The target was a DUF2059 domain-containing protein from Sneathiella. Its binding site was a largely helical, nonpolar surface rich in methionine, leucine and isoleucine, with a loop at one end.

Target sequence: MNFRYLSVLSMCLASSPLMAEELTDEKKAVIDTILTLTNAQKSAYEGIDQMSGQLTQMLKAVPQLKKPGLAEKVSDKFVLFAKSRMKKDRMLNEISYPIYHKYFTLEELKALRGFYQTPLGKKLGSANPAIVQESSVAAKAYFAGLQPEMQVIVTQVLQSEAE

Starting design, a 69-residue minibinder: QLLLKKILIQFKIIVIEVIIALLEAEIKKLKKSGHHGSKETKKEIKELEKLKEAFEEEAEELEEELEEE

This is the structural model for those sequences.
Amino acid sequence: MNFRYLSVLSMCLASSPLMAEELTDEKKAVIDTILTLTNAQKSAYEGIDQMSGQLTQMLKAVPQLKKPGLAEKVSDKFVLFAKSRMKKDRMLNEISYPIYHKYFTLEELKALRGFYQTPLGKKLGSANPAIVQESSVAAKAYFAGLQPEMQVIVTQVLQSEAE
Amino acid sequence: QLLLKKILIQFKIIVIEVIIALLEAEIKKLKKSGHHGSKETKKEIKELEKLKEAFEEEAEELEEELEEE
Repeated sequence: MNFRYLSVLSMCLASSPLMAEELTDEKKAVIDTILTLTNAQKSAYEGIDQMSGQLTQMLKAVPQLKKPGLAEKVSDKFVLFAKSRMKKDRMLNEISYPIYHKYFTLEELKALRGFYQTPLGKKLGSANPAIVQESSVAAKAYFAGLQPEMQVIVTQVLQSEAE
Repeated sequence: QLLLKKILIQFKIIVIEVIIALLEAEIKKLKKSGHHGSKETKKEIKELEKLKEAFEEEAEELEEELEEE
């Protein structure tokens, strides 16, 4: 019966715009489990690893790093440093807590955790990094194919502004 | 996902900020040695400033991308 008074009090507080529910250690633990089940850290680390070539090319523009191999060394150290600090600081967890708290109740997060614990949910969670990566590659290819038509749009806008 | 894309863009921006700082340091070094310097030193400074400006524009474009959606 005391839990029913707590439920009623929460409903009274929820009628205010301030959201009665607190970001508890329990809510954080549910969020942590969801991040694990969706392979959030693996996705982030793979994304950072895949940037290494792009970072190297940007760093090669720096005169201090023109000696062969230096830009690559700096890029590799930046990638390792970022991943090490994200792990040490629990960056994905810590940034996710206020975001998930804003959008979901504890009960909704428990339901979401329950879904990811089903066979279908586990399949989705483990496939998610690959789906994101393959979607990105496909989107890049699609927009690259549109580039000539986009140049025409620019020309048309410039012509209409000149009139 | 969208969150992951934004994290990666933010990481790229931070690397660009480091690159800008390195270019500024080289420009400052050349200006100290080059106030009485050659025409080539003045040209090198101009090229570095143009490169820095290009990276500043890239960072601004990435910041705008973060604010979309």

The binder laid its first helix along the site, while its second helix reached the target's Met58, Ala61 and Pro63. Nothing here was measured: the structures were computed, and each variant's effect was inferred from how a predictive model rated the interface. All swaps were in the binder, and each variant was built on and compared with the current lead, initially the starting design.

## Variant 1

Ile7→Phe/Leu8→Met/Leu22→Glu/Glu26→Lys changed both ends of the first helix. Ile7 had touched the target's Met91 and Ile95, Leu8 its Gly47, Ile48 and Met51, and the other two its Val62–Gln64 loop. The variant was predicted to bind far worse. No reliable pose emerged, leaving the responsible swap unknown.

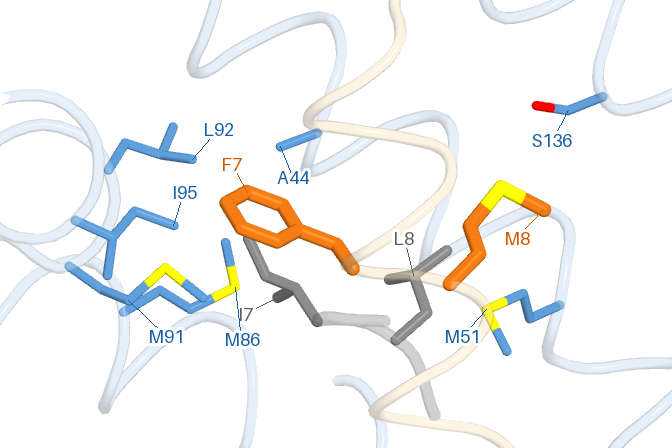
Ile7→Phe and Leu8→Met near the target's Met51, Met91 and Ile95, with old side chains gray, new ones orange and target residues blue. Each close-up shows one of several predicted models, with close polar atoms joined by dashes; the text follows the consensus of the predictions, so the two can differ.

## Variant 2

In Leu8→Phe/Ile16→Glu/Leu23→Ile/Leu51→Val, Leu8 had lain against the target's Gly47, Ile48 and Met51, Ile16 against its Met58 and Leu51 against its Ala61; Leu23 had only grazed the loop. The modelled interface was essentially unchanged, and the lead stayed. Phe8 kept leucine's partners and added the target's Ala44, while Glu16 still met Met58. These small target residues may have left room for a flat ring at position 8.

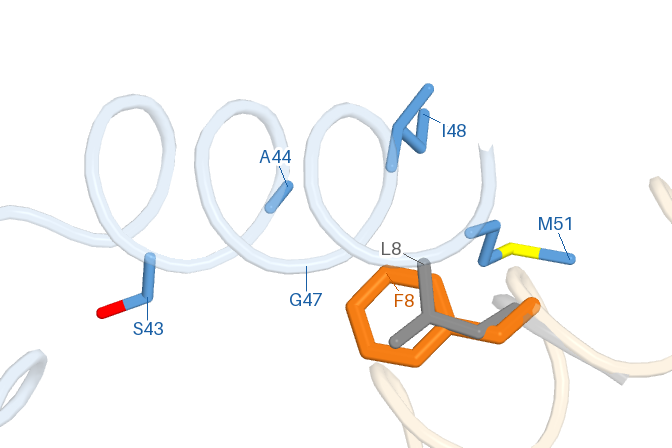
Leu8→Phe beside the target's Ala44, Gly47, Ile48 and Met51.

## Variant 3

Leu3→Met replaced a residue with no steady target contact. The swap was predicted to stabilize the complex, and this variant became the current lead. Met3 brushed the target's Ile95 and Ser96, while binder Glu26 slipped off the target's Pro63. A long, flexible side chain may have reached the nonpolar rim more easily, though such light contact explained the gain only weakly.

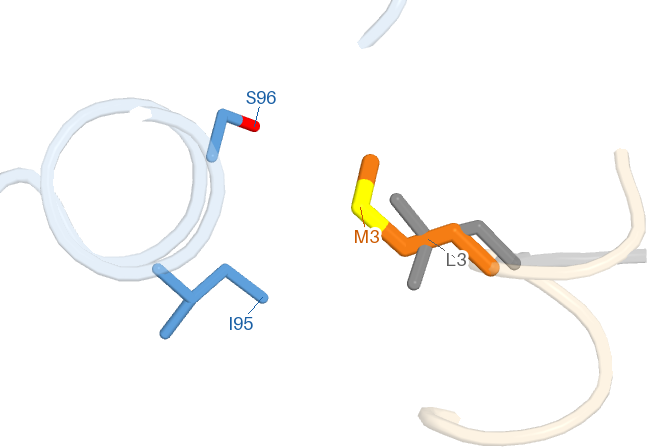
Leu3→Met near the target's Ile95 and Ser96.

## Variant 4

Leu8→Pro/Phe11→Leu/Glu26→Asp/Leu51→Met altered the middle of the interface and its edge. Leu8 and Phe11 had shared the target's Ile48 and Met51, with Phe11 also reaching Leu55, Phe78 and Ala82. Glu26 had skimmed the target's Gln64, and Leu51 had touched its Ala61.

The modelled interface deteriorated, and the lead was kept. Pro8 lost the target's Ile48, and Leu11 its Met51 and Phe78, although Asp26 hydrogen-bonded to Gln64. Binder Leu4 and Ile7 also shifted partners. Thinner packing and proline's disruption of helical hydrogen bonding were both plausible causes.

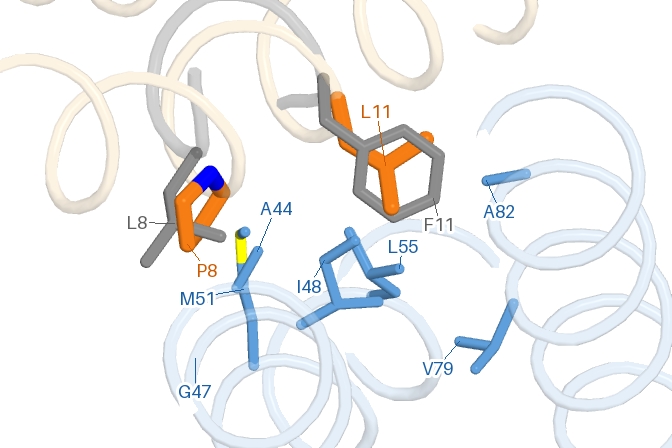
Phe11→Leu and Leu8→Pro among the target's Ile48, Met51, Leu55 and Ala82.

## Variant 5

Leu4→Tyr/Phe11→Leu/Phe55→Met/Glu58→Asp replaced both binder phenylalanines. Phe11 had filled the central hollow, between the target's Ile48 and Phe78, and Phe55 had covered its Met58 and Ala61. Leu4 had met the target's Ser43 and Ala44, and Glu58 had grazed its Met58.

Predicted binding was much worse than the lead's. Tyr4 added the target's Ala40, but Leu11 held only Ile48 and Met51, Met55 scarcely reached Met58, and Asp58 lost contact. Losing the broad aromatic surfaces probably mattered most.

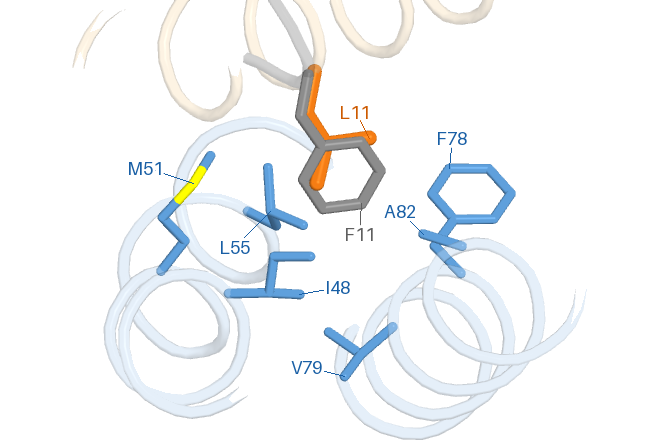
Phe11→Leu with the target's Ile48, Met51, Leu55, Phe78 and Ala82.

## Variant 6

Of the residues changed in Leu23→Ala/Gly34→Pro/Glu47→Asp/Ala59→Lys, only Leu23 had a steady target partner, Pro63. The set was predicted to destabilize the complex and was dropped. Ala23 no longer reached the target, and binder Lys12 lost its hydrogen bond to the target's Gln54, though binder Val18 gained Phe78. Alanine may have been too short, or the other swaps may have disturbed the binder's fold.

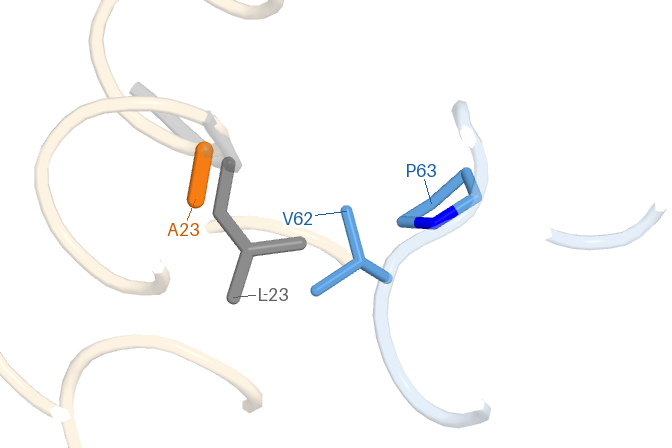
Leu23→Ala beside the target's Val62 and Pro63.

## Variant 7

Gln1→Leu/Ile7→Ser/Leu8→Trp/Phe55→Tyr changed a residue that had hydrogen-bonded to the target's Asn128 and touched its Val132. Ile7, Leu8 and Phe55 had covered nonpolar patches around the target's Met91, Met51 and Met58, respectively. The modelled interface deteriorated sharply, with no dependable pose, so the lead remained. Serine could have left a nonpolar patch uncovered and tryptophan could have crowded its neighbours, but neither was tested alone.

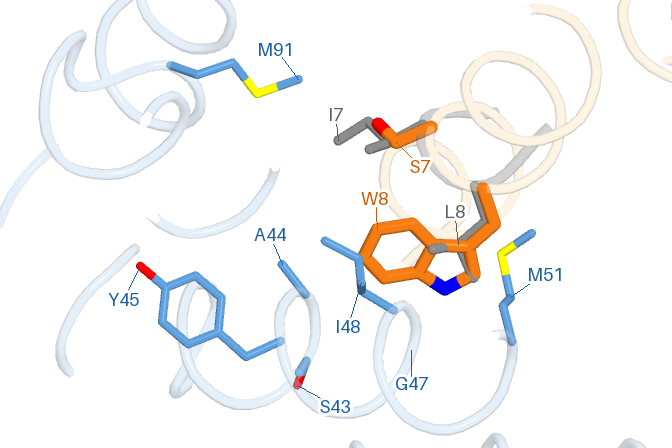
Leu8→Trp and Ile7→Ser near the target's Gly47, Ile48, Met51 and Met91.

## Variant 8

Val15→Met lengthened a side chain nestled among the target's Leu55, Met58 and Phe78. This swap alone was predicted to make binding far worse and was not kept. Met15 retained Leu55 and Phe78 but lost Met58. Farther away, binder Gln1 lost its hydrogen bond and Leu23 left the target's Pro63. The space seemed to suit a compact nonpolar residue, with a longer one perhaps nudging the whole helix.

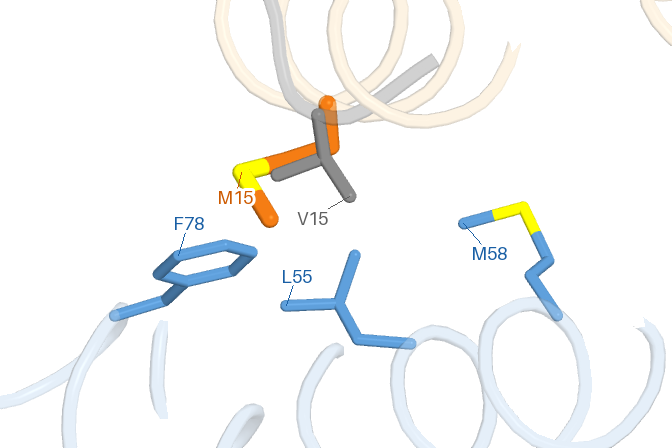
Val15→Met among the target's Leu55, Met58 and Phe78.

## Variant 9

Leu4→Lys/Ile7→Met/Leu8→Ala/Ile19→Val ran along the binding face. The first three residues had covered target surface from Ser43 to Met51, plus Met91 and Ile95, while Ile19 had met Met58, Leu59 and Val62. A large destabilization of the complex was predicted, and the lead stood. The pose was too uncertain to read, but adding a charge and shortening nonpolar side chains probably eroded the hydrophobic face.

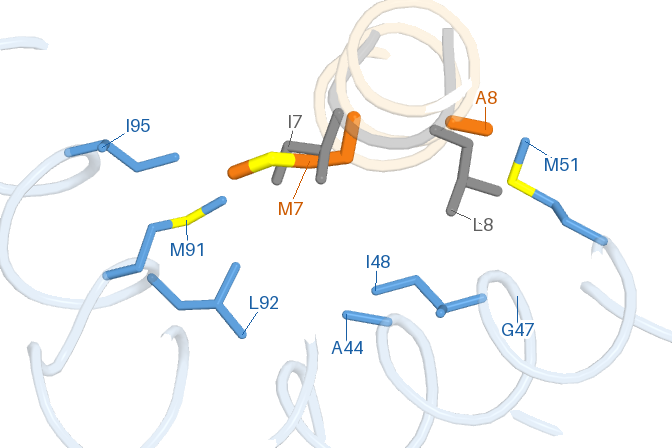
Ile7→Met and Leu8→Ala, laid onto the earlier design's pose, near the target's Ile48, Met51, Met91 and Ile95.

## Variant 10

Before Gln1→Met/Ile7→Met/Ile16→Leu/Phe55→Val, Gln1 had engaged the target's Asn128 and Val132, Ile7 its Met91 and Ile95, and both Ile16 and Phe55 its Met58. The variant was predicted to bind much worse and was set aside. Met1 made no hydrogen bond, Leu16 kept its partner, and Val55 lost the target. Met7 traded the target's Ile95 for Ala44, Ile48 and Met86, while binder Phe11 lost Ile48. Met7 may have intruded on Phe11's space, compounding the loss at position 55.

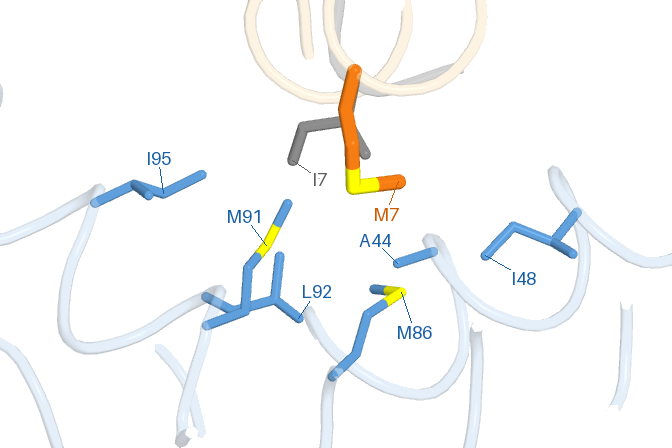
Ile7→Met among the target's Ala44, Ile48, Met86, Met91 and Ile95.

## Variant 11

Glu26→Arg reversed the charge of a residue that had only skimmed the target's Gln64. Predicted binding stayed about level, and the lead did not change. Arg26 made the same glancing contact, suggesting that charge mattered little at this edge.

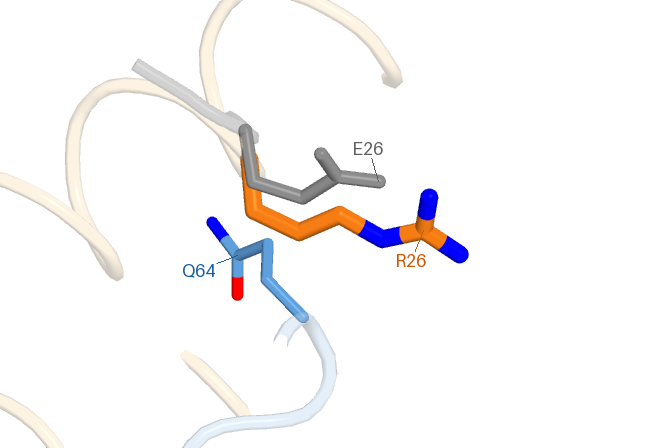
Glu26→Arg beside the target's Gln64.

## Variant 12

Ile7→Thr/Phe11→Met/Ile19→Leu/Leu51→Gln replaced residues that had rested, in order, on the target's Met91 and Ile95, its central hollow, its Met58, Leu59 and Val62, and its Ala61. The modelled interface deteriorated greatly, and the variant was discarded. Without a trustworthy pose the cause was unclear, although a polar residue at 7 and the missing ring at 11 were reasonable suspects.

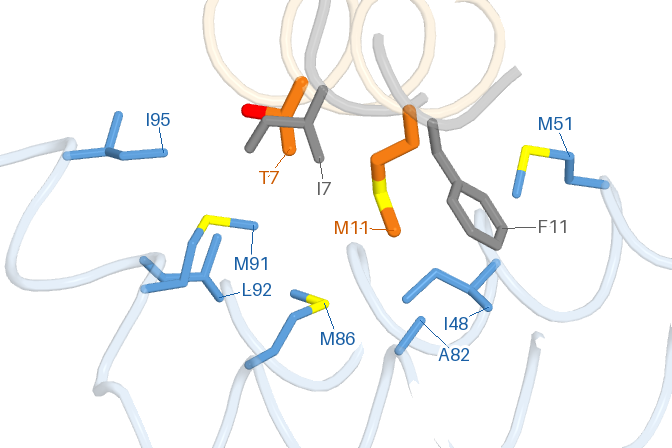
Phe11→Met and Ile7→Thr near the target's Ile48, Met51, Ala82 and Met91.

## Variant 13

In Met3→Thr/Leu4→Val/Phe11→Tyr/Lys12→Trp, Met3 had brushed the target's Ile95 and Ser96, Leu4 had met its Ser43 and Ala44, and Phe11 had occupied the hollow. Lys12 had lain across the target's Met51 and Met58 and hydrogen-bonded to Gln54.

The swaps were predicted to destabilize the complex severely, leaving the lead in place. Thr3 made only faint contacts and Val4 kept its partners. Tyr11 lost the target's Phe78, while Trp12 gained Leu55 but gave up the hydrogen bond. Binder Val15 also left the target's Met58. A hydroxyl in a nonpolar hollow and a bulky neighbour may have unseated the helix.

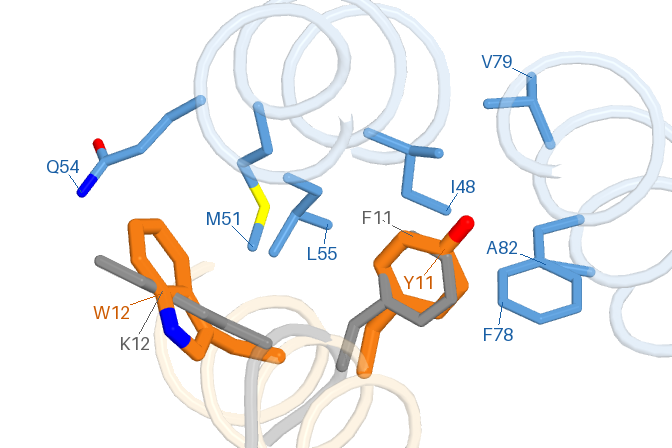
Phe11→Tyr and Lys12→Trp near the target's Met51, Gln54, Leu55 and Phe78.

## Variant 14

Gln1→Ser/Leu23→Phe/Lys43→Gln/Glu63→Ile involved two contacting residues: Gln1, at the target's Asn128 and Val132, and Leu23, at its Pro63. The modelled interface improved, and all four swaps passed into the current lead. Phe23 spread over the target's Ala61, Val62 and Pro63; binder Glu26 regained Pro63, while binder Leu51 left Ala61. The other new residues made no steady contact, so Gln1's hydrogen bond appeared dispensable. The ring's wider coverage may have helped, but it was not isolated.

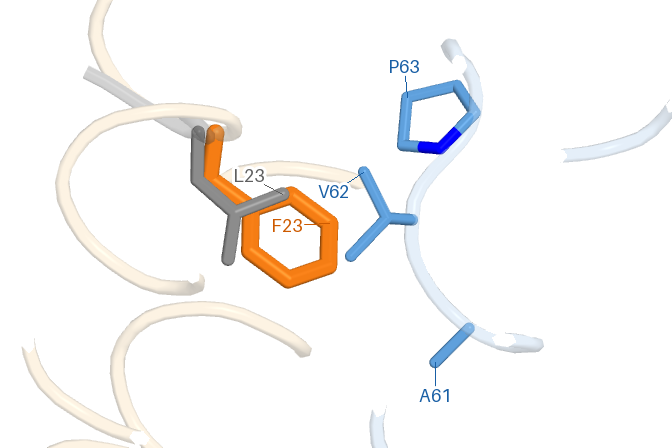
Leu23→Phe against the target's Ala61, Val62 and Pro63.

## Variant 15

Val18→Arg changed a residue that had lightly touched the target's Phe78. Binding was predicted to be far worse, and valine was retained. No credible pose remained. Despite valine's slight contact, the position probably faced surroundings too tight or nonpolar for a long, charged side chain.

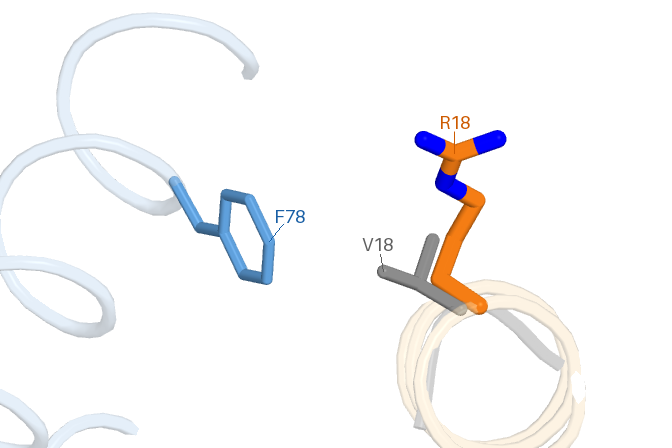
Val18→Arg, laid onto the earlier design's pose, near the target's Phe78.

## Variant 16

Leu4→Ile/Ile14→Leu/Glu26→Arg/Leu48→Val combined conservative swaps with a charge reversal. Leu4 had met the target's Ser43 and Ala44, Glu26 and Leu48 its Pro63, and Ile14 nothing steadily. The variant was predicted to bind better and became the current lead. Ile4 kept the same partners, Leu14 stayed clear, Arg26 settled on the target's Gln64, and Val48 only grazed Pro63. Binder Met3 now rested firmly on the target's Ile95. Small packing adjustments may have added up; Glu26→Arg alone had been neutral in an earlier lead.

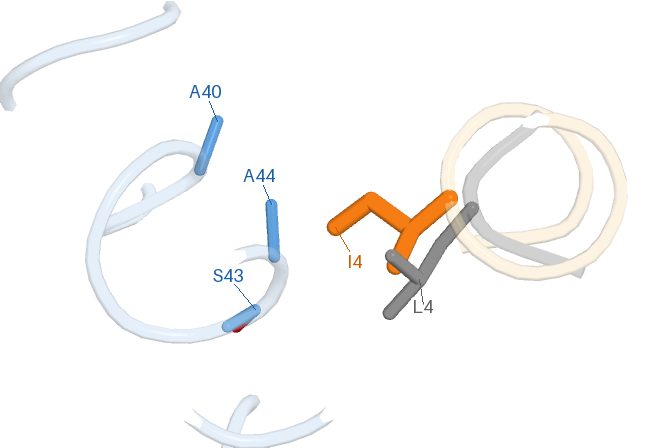
Leu4→Ile beside the target's Ala40, Ser43 and Ala44.

## Variant 17

Gln10→Glu/Phe23→Leu/Lys32→Asn/Leu62→Ala changed three noncontacting residues along with Phe23, which had covered the target's Ala61, Val62 and Pro63. The complex was predicted to be about as stable as before, so the lead was kept. Leu23 held Val62 and Pro63, and binder Leu51 took over Ala61. That compensation suggested an aromatic ring was optional at position 23.

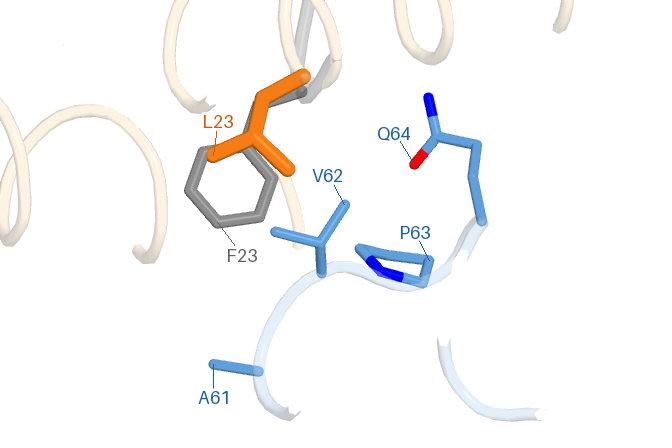
Phe23→Leu along the target's Ala61, Val62, Pro63 and Gln64.

## Variant 18

Ile7→Val/Val15→Thr/Phe23→Ser/Phe55→Ala made the binding face smaller and more polar. Ile7 had touched the target's Met91 and Ile95, Val15 its Leu55, Met58 and Phe78, Phe23 its Ala61 to Pro63, and Phe55 its Met58 and Ala61.

The modelled interface deteriorated steeply, and no swap was carried forward. Val7 lost the target's Ile95, Thr15 exchanged Met58 for Leu59, and Ser23 and Ala55 lost contact. New contacts elsewhere apparently could not offset the nonpolar surface removed.

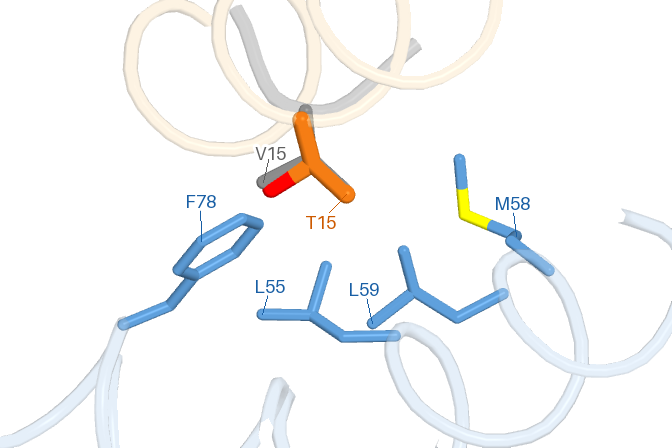
Val15→Thr among the target's Leu55, Met58, Leu59 and Phe78.

## Variant 19

Ser1→Val/Leu8→Met/Phe11→Leu/Ile16→His replaced the pair sharing the target's Ile48 and Met51, along with Ser1, which had grazed its Val132, and Ile16, which had met its Met58. Predicted binding fell far below the lead's. Val1 remained peripheral and His16 kept its partner, but Met8 lost the target's Ile48, and Leu11 lost Leu55, Phe78 and Ala82. Binder Leu22 also lost its backbone hydrogen bond to the target's Gln64. An underfilled hollow was again a likely contributor.

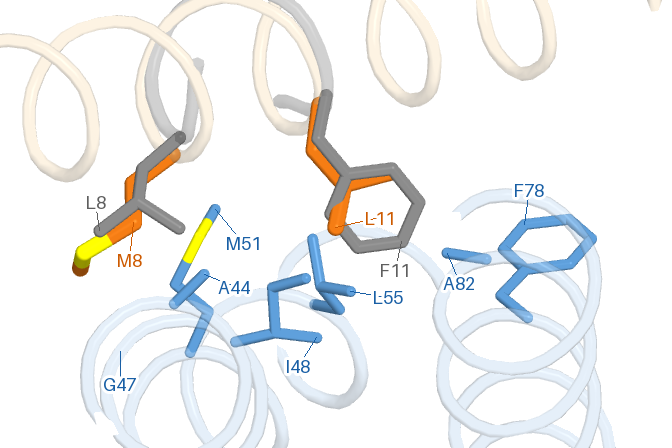
Phe11→Leu and Leu8→Met near the target's Ile48, Met51, Leu55 and Phe78.

## The final design

Variant 16 was the best overall, with a confidently modelled interface, and was predicted to bind far better than the starting design. It carried Gln1→Ser/Leu3→Met/Leu4→Ile/Ile14→Leu/Leu23→Phe/Glu26→Arg/Lys43→Gln/Leu48→Val/Glu63→Ile.

Final sequence: SLMIKKILIQFKILVIEVIIALFEARIKKLKKSGHHGSKETKQEIKEVEKLKEAFEEEAEELIEELEEE

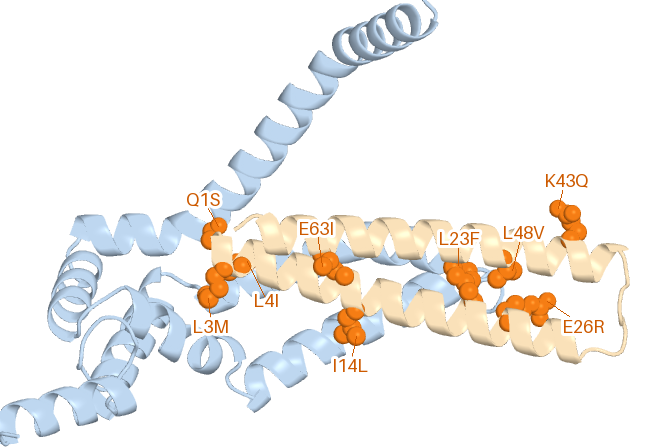
The final complex, with the target pale blue, the binder pale orange and side chains that differ from the start as orange spheres.

## What the predictions favored

The predictions favored a continuous nonpolar helical face. At its centre, binder Phe11 filled the hollow formed by the target's Ile48, Met51, Leu55, Phe78 and Ala82. Binder Ile7 covered the target's Met91 and Ile95, and position 8 took leucine or, apparently, phenylalanine. Compact Val15, together with Ile19 and the second helix's Phe55, surrounded the target's Met58, while binder Lys12 lay beside its Gln54. Every variant that changed binder position 7, 11, 12, 15, 19 or 55 was predicted to bind worse, though of these only position 15 was tested alone.

The gains came at the edges. Methionine was favored at binder position 3, and the best design had isoleucine at 4. At the target's loop, the predictions favored a sizeable hydrophobic residue at binder position 23, alongside Leu22 and its backbone hydrogen bond to the target's Gln64. Binder position 26 accepted either charge.

The clearest things to avoid were methionine at binder position 15 and arginine at 18, each predicted to be very costly alone. Combined swaps also argued against shrinking Phe11 or Phe55, putting proline in the binding helix, and placing polar groups against the nonpolar centre of the site.